Designing an antibody against a stress responsive A/B barrel protein

How can antibody loops grip a surface where nonpolar side chains lie among polar groups and exposed backbone? Covering nonpolar surface is generally favorable, but a polar group that loses its water needs a new partner. That is the problem posed by this site on a stress responsive A/B barrel domain protein from Actinomycetes.

Target sequence: MNESQFMHVVAFTLKPGVSREDPRAQAAATITSGHPAAIPEIATWYCGWDITHRPDSADFLLVSTFDTAADCETFQSHPEHQRGKEAWRQIATWMVADILPCGGEHS

Starting antibody Fv: VH: QVQLVQSGAEVKKPGASVKVSCKAFGYSLTKRFLHWVRQAPGQGLEWVGWINPLIGIANYAQKFQGRVTMTRDTSISTAYMELSRLRSDDTAVYYCARDLRAGSGLDIWGQGTMVTVSS VL: DIQMTQSPSSVSASVGDRVTIACRASESTNLPANWYQQRPGKAPQLLIYANSKLHSGVPSRFSGSGSGTDFTLTINSLQPEDFATYYCQQASQNSVTFGGGTKLEIK

Computed backbone of the complex, before any changes:
């Protein structure tokens, strides 16, 4: 059922030679942090830089929810989201996971 | 129709704990972050923390770290804030408030719960 | 750690007056400001979010502006129900800070 709360998670890995202090990486993170102000379909939004720096660690994580899968589809096409994707594309690769959350007692 | 309803006033002695409840009506508790904000008599608003009711993870203001616990029971649409090792300067009205959307302000507030800490 | 300094702490005004309330962040951020009204004995109510957007049901005599470190709330043509305390707020995902409040009293 796509009427359930929808969770969208993105883990970014910076390309070789790109540090978190790179102005492009800081700009990309700033754009991503600003998405909730411009994209009303976003219900909750949490992002940040990895702190453990393990060999398997990503560099930046985004965790978001939407009231429906359709709201997430609208978010995907939003111009502000596209601007964020373009900023990241220059300096990172990423993995996406979209799930129906198991939160609370049961899902 | 959207509403947050809190538990009643509490009187506590120093050193005790208090647990305030906040029941959500008219929306699914898991869809938005829930904040706790307190207000001492005659004073301004002070943020205590938030909970993500979907996954049960909370974030607390540094001042309350180690003394506050925020939980929820999604089966009854209710969030809780527990404050331990109470002091007289914890006397305040405690509000729960819904985050409209991430960073878009607290759009629905509970009626407040007066917690009085006195010897 | 952001601090919000709100001024003035109180103001006396008459019905029909224009009032401006200021809020200054301790450092420049990309975070928007929100504004709340609190009537005596009542919970706060959201007025303005994202610097300048009116919350549902808020009269157009309220307006917000500003960016960076300086934010303002303006009330045009005060009405009797506007005599209350007003709070500004900024929020990041790890820190929420309210201004000290401005009490608006009838002259």
């Amino acid at each position: 059922m796509n009427e359930s709360q929808f969770m969208h998670v993105v883990a970014f890995t910076l390309k070789p030679g790109v540090s978190r202090e790179d102005p492009r990486a800081q700009a990309a993170a700033t754009i991503t942090s600003g998405h909730p102000a411009a994209i009303p379909e976003i219900a909750t939004w949490y992002c940040g830089w990895d702190i453990t720096h393990r060999p398997d660690s990503a560099d930046f994580l985004l965790v978001s929810t939407f009231d429906t899968a359709a709201d997430c589809e609208t978010f995907q096409s939003h111009p502000e989201h596209q601007r964020g994707k373009e900023a990241w594309r220059q300096i990172a690769t990423w993995m996406v996971a979209d799930i129906l959350p198991c939160g609370g007692e049961h899902s | 129709q959207v509403q947050l309803v809190q538990s009643g006033a509490e009187v506590k002695k120093p050193g005790a704990s208090v647990k305030v409840s906040c029941k959500a009506f008219g929306y699914s508790l898991t869809k938005r972050f829930l904040h706790w904000v307190r207000q001492a008599p005659g004073q301004g608003l002070e943020w205590v923390g938030w909970i993500n009711p979907l996954i049960g993870i909370a974030n607390y203001a540094q001042k309350f770290q180690g003394r506050v616990t925020m939980t929820r029971d999604t089966s009854i649409s209710t969030a809780y804030m527990e404050l331990s090792r109470l002091r007289s300067d914890d006397t305040a009205v405690y509000y729960c408030a819904r985050d409209l959307r991430a960073g878009s302000g607290l759009d629905i507030w509970g009626q407040g719960t007066m917690v009085t800490v006195s010897s | 750690d952001i601090q919000m300094t709100q001024s003035p702490s109180s103001v006396s005004a008459s019905v029909g007056d224009r009032v401006t309330i200021a809020c200054r962040a301790s450092e420049s951020t990309n975070l928007p400001a929100n504004w709340y009204q609190q009537r005596p004995g009542k919970a706060p109510q959201l007025l303005i979010y994202a610097n300048s957007k009116l919350h549902s049901g808020v009269p157009s005599r309220f307006s917000g502006s500003g960016s960076g470190t300086d934010f303002t709330l303006t009330i045009n043509s005060l009405q009797p129900e506007d005599f209350a305390t007003y709070y500004c707020q900024q929020a990041s995902q790890n820190s929420v800070t309210f201004g000290g409040g401005t009490k608006l009293e009838i002259k």

Every structure and binding change described here is a computational prediction, not a laboratory observation. HC and LC mark the binder's heavy and light chains, and numbering runs sequentially along each chain rather than by an antibody scheme. Each variant is compared with the parent, the best design so far.

Variant 1. Q: LC P32 has no steady contact with the target. What does LC P32K do to binding? A: It greatly weakens predicted binding, and the parent stays. No reliable bound structure emerges, so contacts cannot explain the loss. One possibility is that a long, charged side chain is unwelcome near the nonpolar target A37.

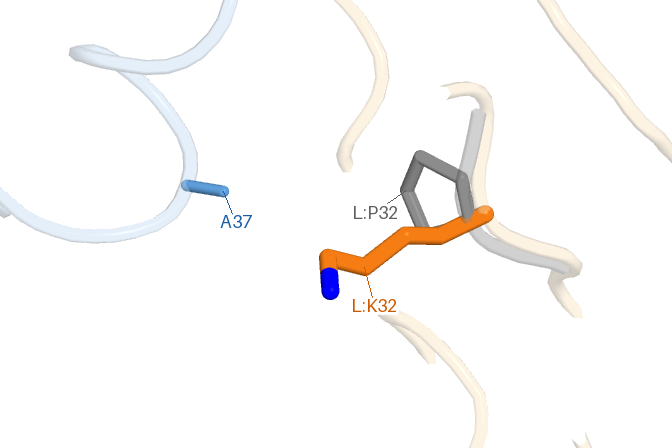
LC P32K overlaid on the parent's pose near target A37, with the old side chain gray, the new one orange and target residues blue. Here and below, any dashes link polar atoms that lie close in one sampled model; some don't hold up in repeat predictions, and the text doesn't count them.

Variant 2. Q: HC F33 rests against target T44. What happens to binding if we go with HC F33E? A: It is predicted to improve, and this becomes the parent. Glutamate keeps the contact and adds a hydrogen bond to the backbone of target W45, while HC I57 now meets target Y46. A slim, polar side chain probably suits this exposed strand better than a bulky ring.

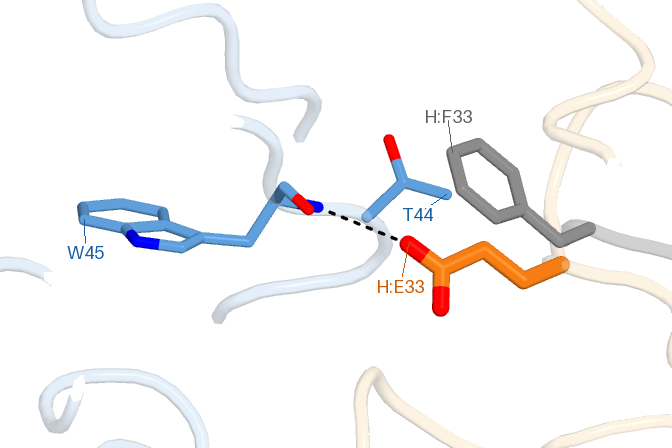
HC F33E with target T44 and W45.

Variant 3. Q: HC L54 lies against target M7 and P101. True or false: compared with the parent, HC L54Y changes binding very little. A: False; computed binding deteriorates sharply, and leucine stays. Tyrosine keeps both partners and also reaches target Q5, so lost contacts are not the explanation. The ring may be too large to sit comfortably here.

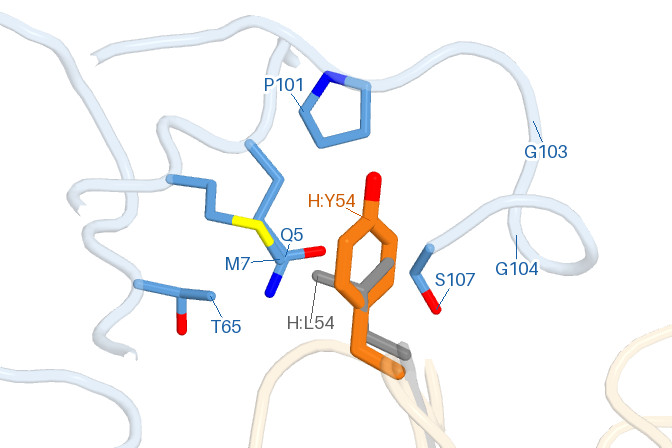
HC L54Y with target residues including Q5, M7, T65 and P101.

Variant 4. Q: HC T30 hydrogen-bonds to target Q5 through both backbone and side chain, and HC R32 forms a salt bridge with target D67. Is HC T30Y + HC R32W likely to make the binder stickier? A: No, it is predicted to be far less sticky, and the pair is dropped. The binder cannot be placed with confidence. Large aromatics probably disrupt these polar pairings, though the blame cannot be divided between them.

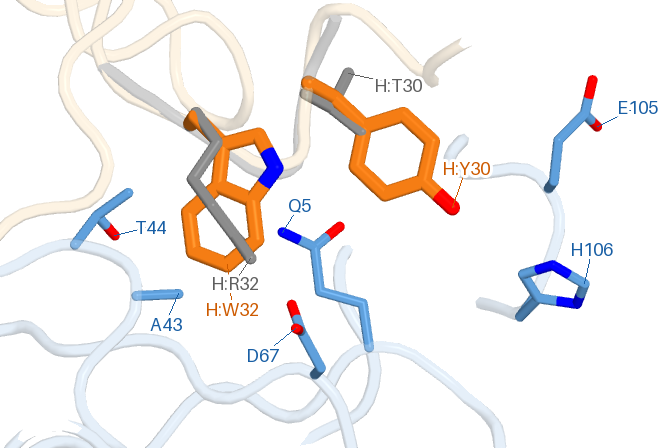
HC T30Y + HC R32W overlaid on the parent's pose, with target residues including Q5, A43, T44 and D67.

Variant 5. Q: HC W50 leans on target Y46, and HC L54 on target M7 and P101. What does HC W50M + HC L54W do to binding? A: Modelled binding becomes much weaker, so the parent stands. Methionine finds no lasting partner, while the new tryptophan keeps leucine's. HC K31 gains contact with target Q5, and HC I55 with target Y46. Lost aromatic packing, crowding at HC position 54, or both may outweigh those additions.

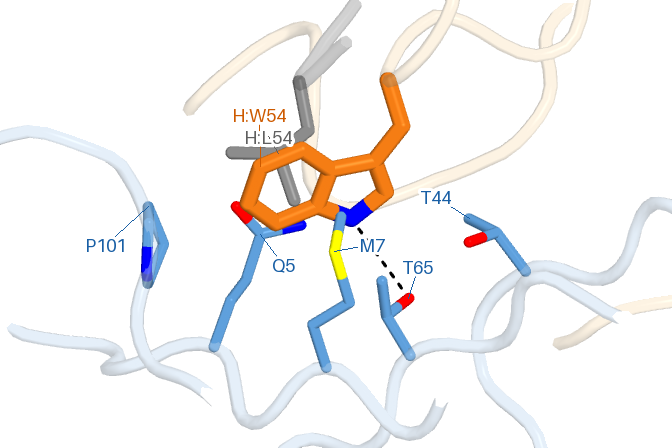
HC L54W with target Q5, M7, T44, T65 and P101.

Variant 6. Q: HC N52 hydrogen-bonds to target T44, and in this parent LC P32 sits against target A37. What happens if we go with HC N52M + LC P32L? A: Predicted binding improves, and both substitutions carry forward. Methionine lies across target T44, W45 and V63, while leucine only grazes target A37. Broader nonpolar contact may repay the lost hydrogen bond, but neither substitution can claim the gain alone.

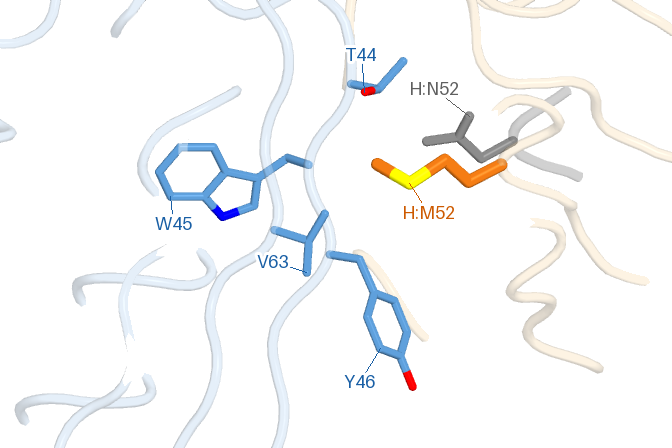
HC N52M with target T44, W45, Y46 and V63.

Variant 7. Q: HC S28 has no consistent partner on the target. True or false: HC S28G changes binding very little. A: True, by prediction, and the parent is retained. Glycine brushes target E105, and HC M52 loses contact with target W45. HC position 28 seems too peripheral for this small change to matter.

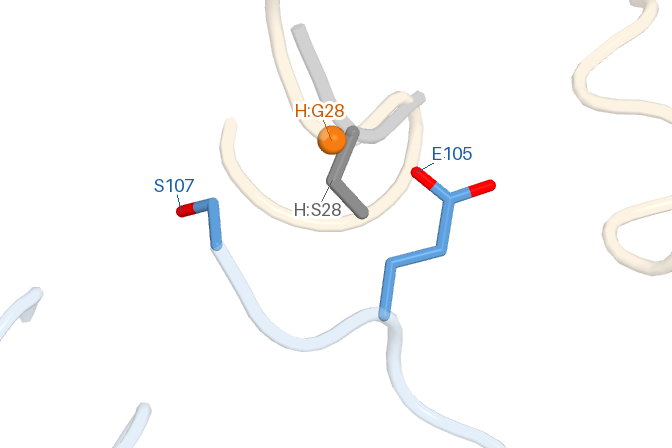
HC S28G with target E105 and S107.

Variant 8. Q: HC E33 touches target T44 and hydrogen-bonds to the backbone of target W45. Is HC E33Y likely to make the binder stickier? A: No, it is expected to be less sticky, so glutamate stays. Tyrosine makes both of the same contacts, but HC M52 loses target T44 and W45, and HC A102 loses target T44. The ring probably displaces its neighbors, a cost that keeping the hydrogen bond does not cover.

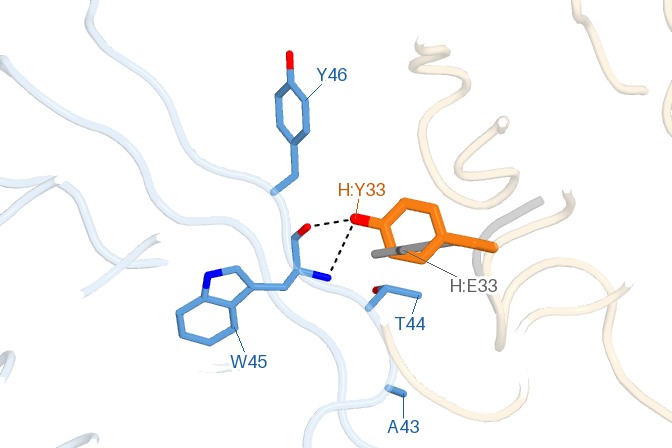
HC E33Y with target A43, T44, W45 and Y46.

Variant 9. Q: HC S28 makes no steady contact, whereas HC R101 hydrogen-bonds to the backbone of target P40 and E41 and forms a salt bridge with target D67. What does HC S28Y + HC R101A do to binding? A: It weakens computed binding, and neither substitution is kept. Tyrosine reaches target N2, while alanine only skims target P40, I42 and A43. Losing arginine's polar bonds is the likelier cause, although this pair does not isolate it.

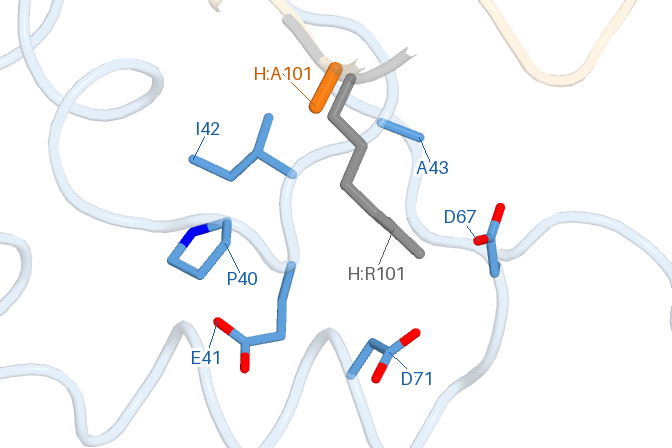
HC R101A with target P40, E41, I42, A43, D67 and D71.

Variant 10. Q: HC G103, in the third heavy-chain binding loop, has no stable hold on the target. What happens if we go with HC G103F? A: Modelled binding improves, giving a new parent. The phenyl ring settles against P36 in a target helix. It probably helps by covering nonpolar surface that glycine, with no side chain, cannot reach.

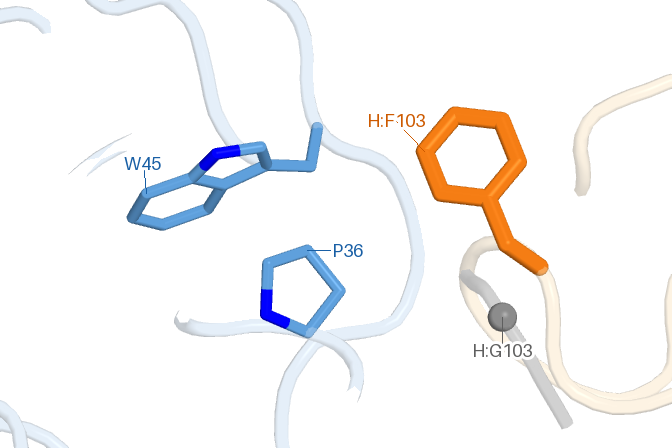
HC G103F with target P36 and W45.

Variant 11. Q: HC M52 contacts target T44 and W45, and HC I57 contacts target Y46. True or false: HC M52N + HC I57V changes binding very little. A: False; predicted binding improves, and this becomes the parent. The restored asparagine only just reaches target T44, and valine keeps target Y46. HC A102 gains target I42, while HC F103 leaves target P36 and lies against target W45. Smaller side chains may let the loops settle better, though their separate effects are unknown.

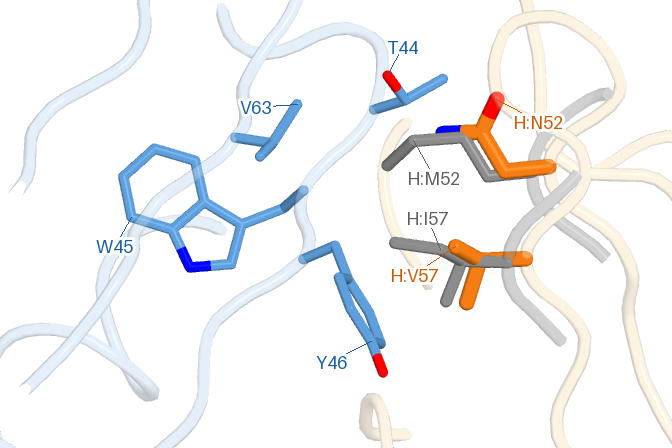
HC M52N + HC I57V with target T44, W45, Y46 and V63.

Variant 12. Q: LC Q93 rests on target Y46 and hydrogen-bonds to the backbone of target C47. Is LC Q93Y likely to make the binder stickier? A: No, it is predicted to be less sticky, and glutamine stays. Tyrosine preserves those interactions and adds packing with target S33, W45 and C47, but HC F103 shifts from target W45 to P36. The two binder rings may be competing for the same patch.

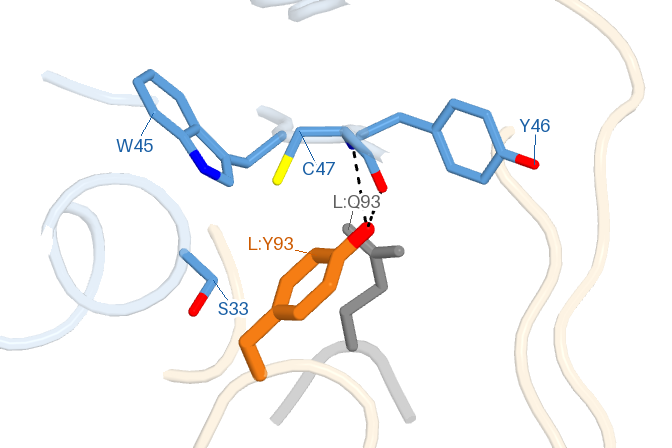
LC Q93Y with target S33, W45, Y46 and C47.

Variant 13. Q: LC Q93 still engages target Y46 and the backbone of target C47. What does LC Q93G do to binding? A: It weakens computed binding severely, and the parent stands. Glycine holds no steady contact, HC A102 loses target I42, and HC F103 loses target W45. Glutamine probably both anchors the light chain and helps seat the neighboring heavy-chain loop.

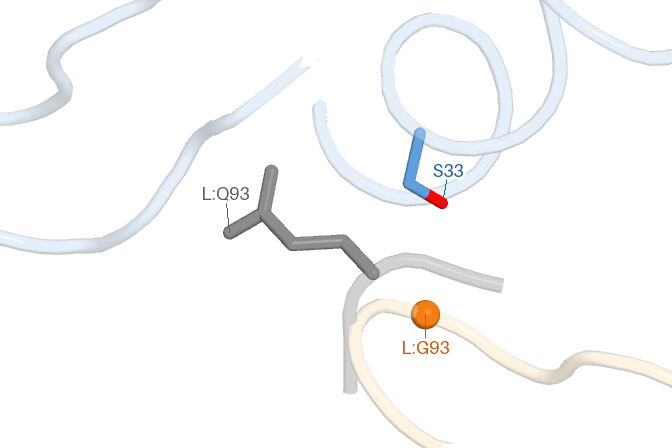
LC Q93G near target S33, with the parent overlaid on the variant's pose.

Variant 14. Q: HC R32 pairs with target D67, and HC L54 nestles against target M7 and P101. What happens if we go with HC R32E + HC L54N? A: Predicted binding gets far weaker, and both are discarded. There is no trustworthy bound structure to inspect. Glutamate could repel target D67, and asparagine brings a polar amide to a nonpolar patch, so either or both may be responsible.

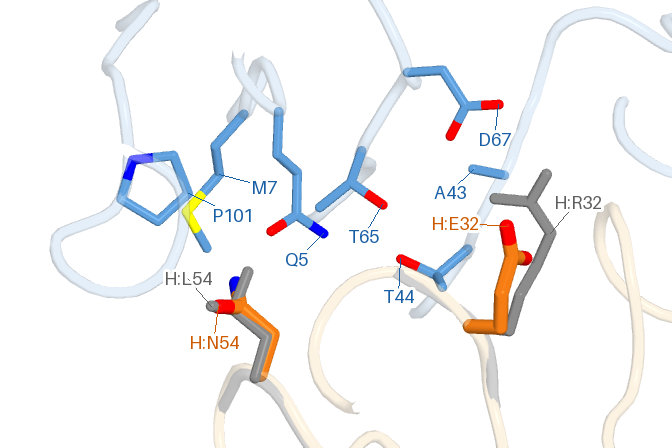
HC R32E + HC L54N overlaid on the parent's pose, with target residues including M7, D67 and P101.

Variant 15. Q: HC N52 lightly touches target T44, and LC Q93 contacts target Y46 and the backbone of target C47. True or false: HC N52Q + LC Q93Y changes binding very little. A: False; modelled binding deteriorates, and the parent stays. HC Q52 presses against target T44 and hydrogen-bonds to it, while tyrosine repeats its contacts from variant 12. HC F103 again trades target W45 for P36, and HC A102 loses target I42. Since LC Q93Y is unfavorable alone, it probably explains the loss, which the added hydrogen bond does not rescue.

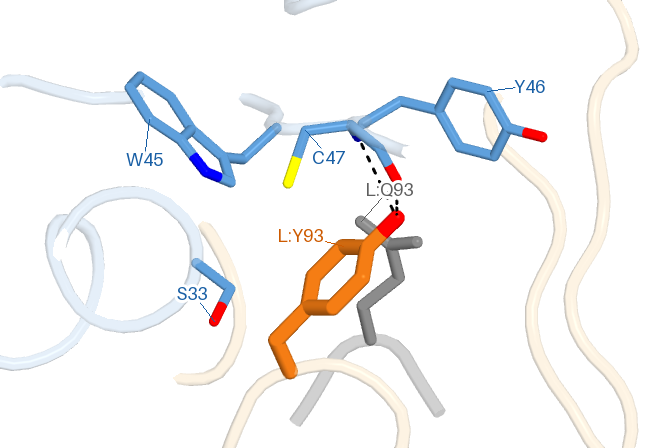
LC Q93Y, from the paired variant, with target S33, W45, Y46 and C47.

The best design overall is variant 11, which is predicted to bind far better than the start. It carries HC F33E + HC I57V + HC G103F + LC P32L, with HC position 52 back at its original asparagine.

Final sequence: VH: QVQLVQSGAEVKKPGASVKVSCKAFGYSLTKRELHWVRQAPGQGLEWVGWINPLIGVANYAQKFQGRVTMTRDTSISTAYMELSRLRSDDTAVYYCARDLRAFSGLDIWGQGTMVTVSS VL: DIQMTQSPSSVSASVGDRVTIACRASESTNLLANWYQQRPGKAPQLLIYANSKLHSGVPSRFSGSGSGTDFTLTINSLQPEDFATYYCQQASQNSVTFGGGTKLEIK

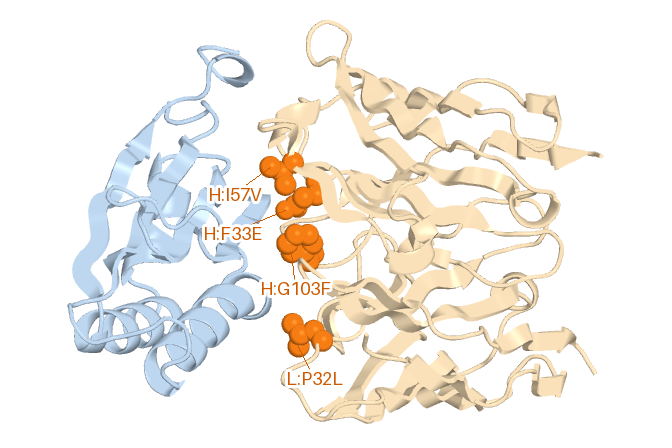
The whole final complex, with the target pale blue, the binder pale orange and side chains that differ from the start as orange spheres.

So what does this target want from a binder? Along the target strand from A43 to C47, the predictions favor slim polar side chains that reach the backbone: glutamate at HC 33 and glutamine at LC 93. HC A102 adds a backbone hydrogen bond to target A43. Around these they favor nonpolar cover, with HC W50 and HC V57 on target Y46, HC F103 on target W45, and LC L32 on target A37. Of those, only the phenylalanine is tested alone.

At the target's loops, the predictions favor a medium-sized nonpolar leucine at HC 54, facing target M7 and P101. They also favor keeping HC T30 for target Q5, HC R32 for target D67 and HC R101 for the backbone of target P40, though that evidence comes from paired substitutions. They disfavor aromatic rings at HC 33, HC 54 and LC 93, glycine at LC 93, and lysine at LC 32. A larger side chain can touch more of this target and still lower predicted binding, so judge each substitution by what its neighbors lose as well as by what it gains.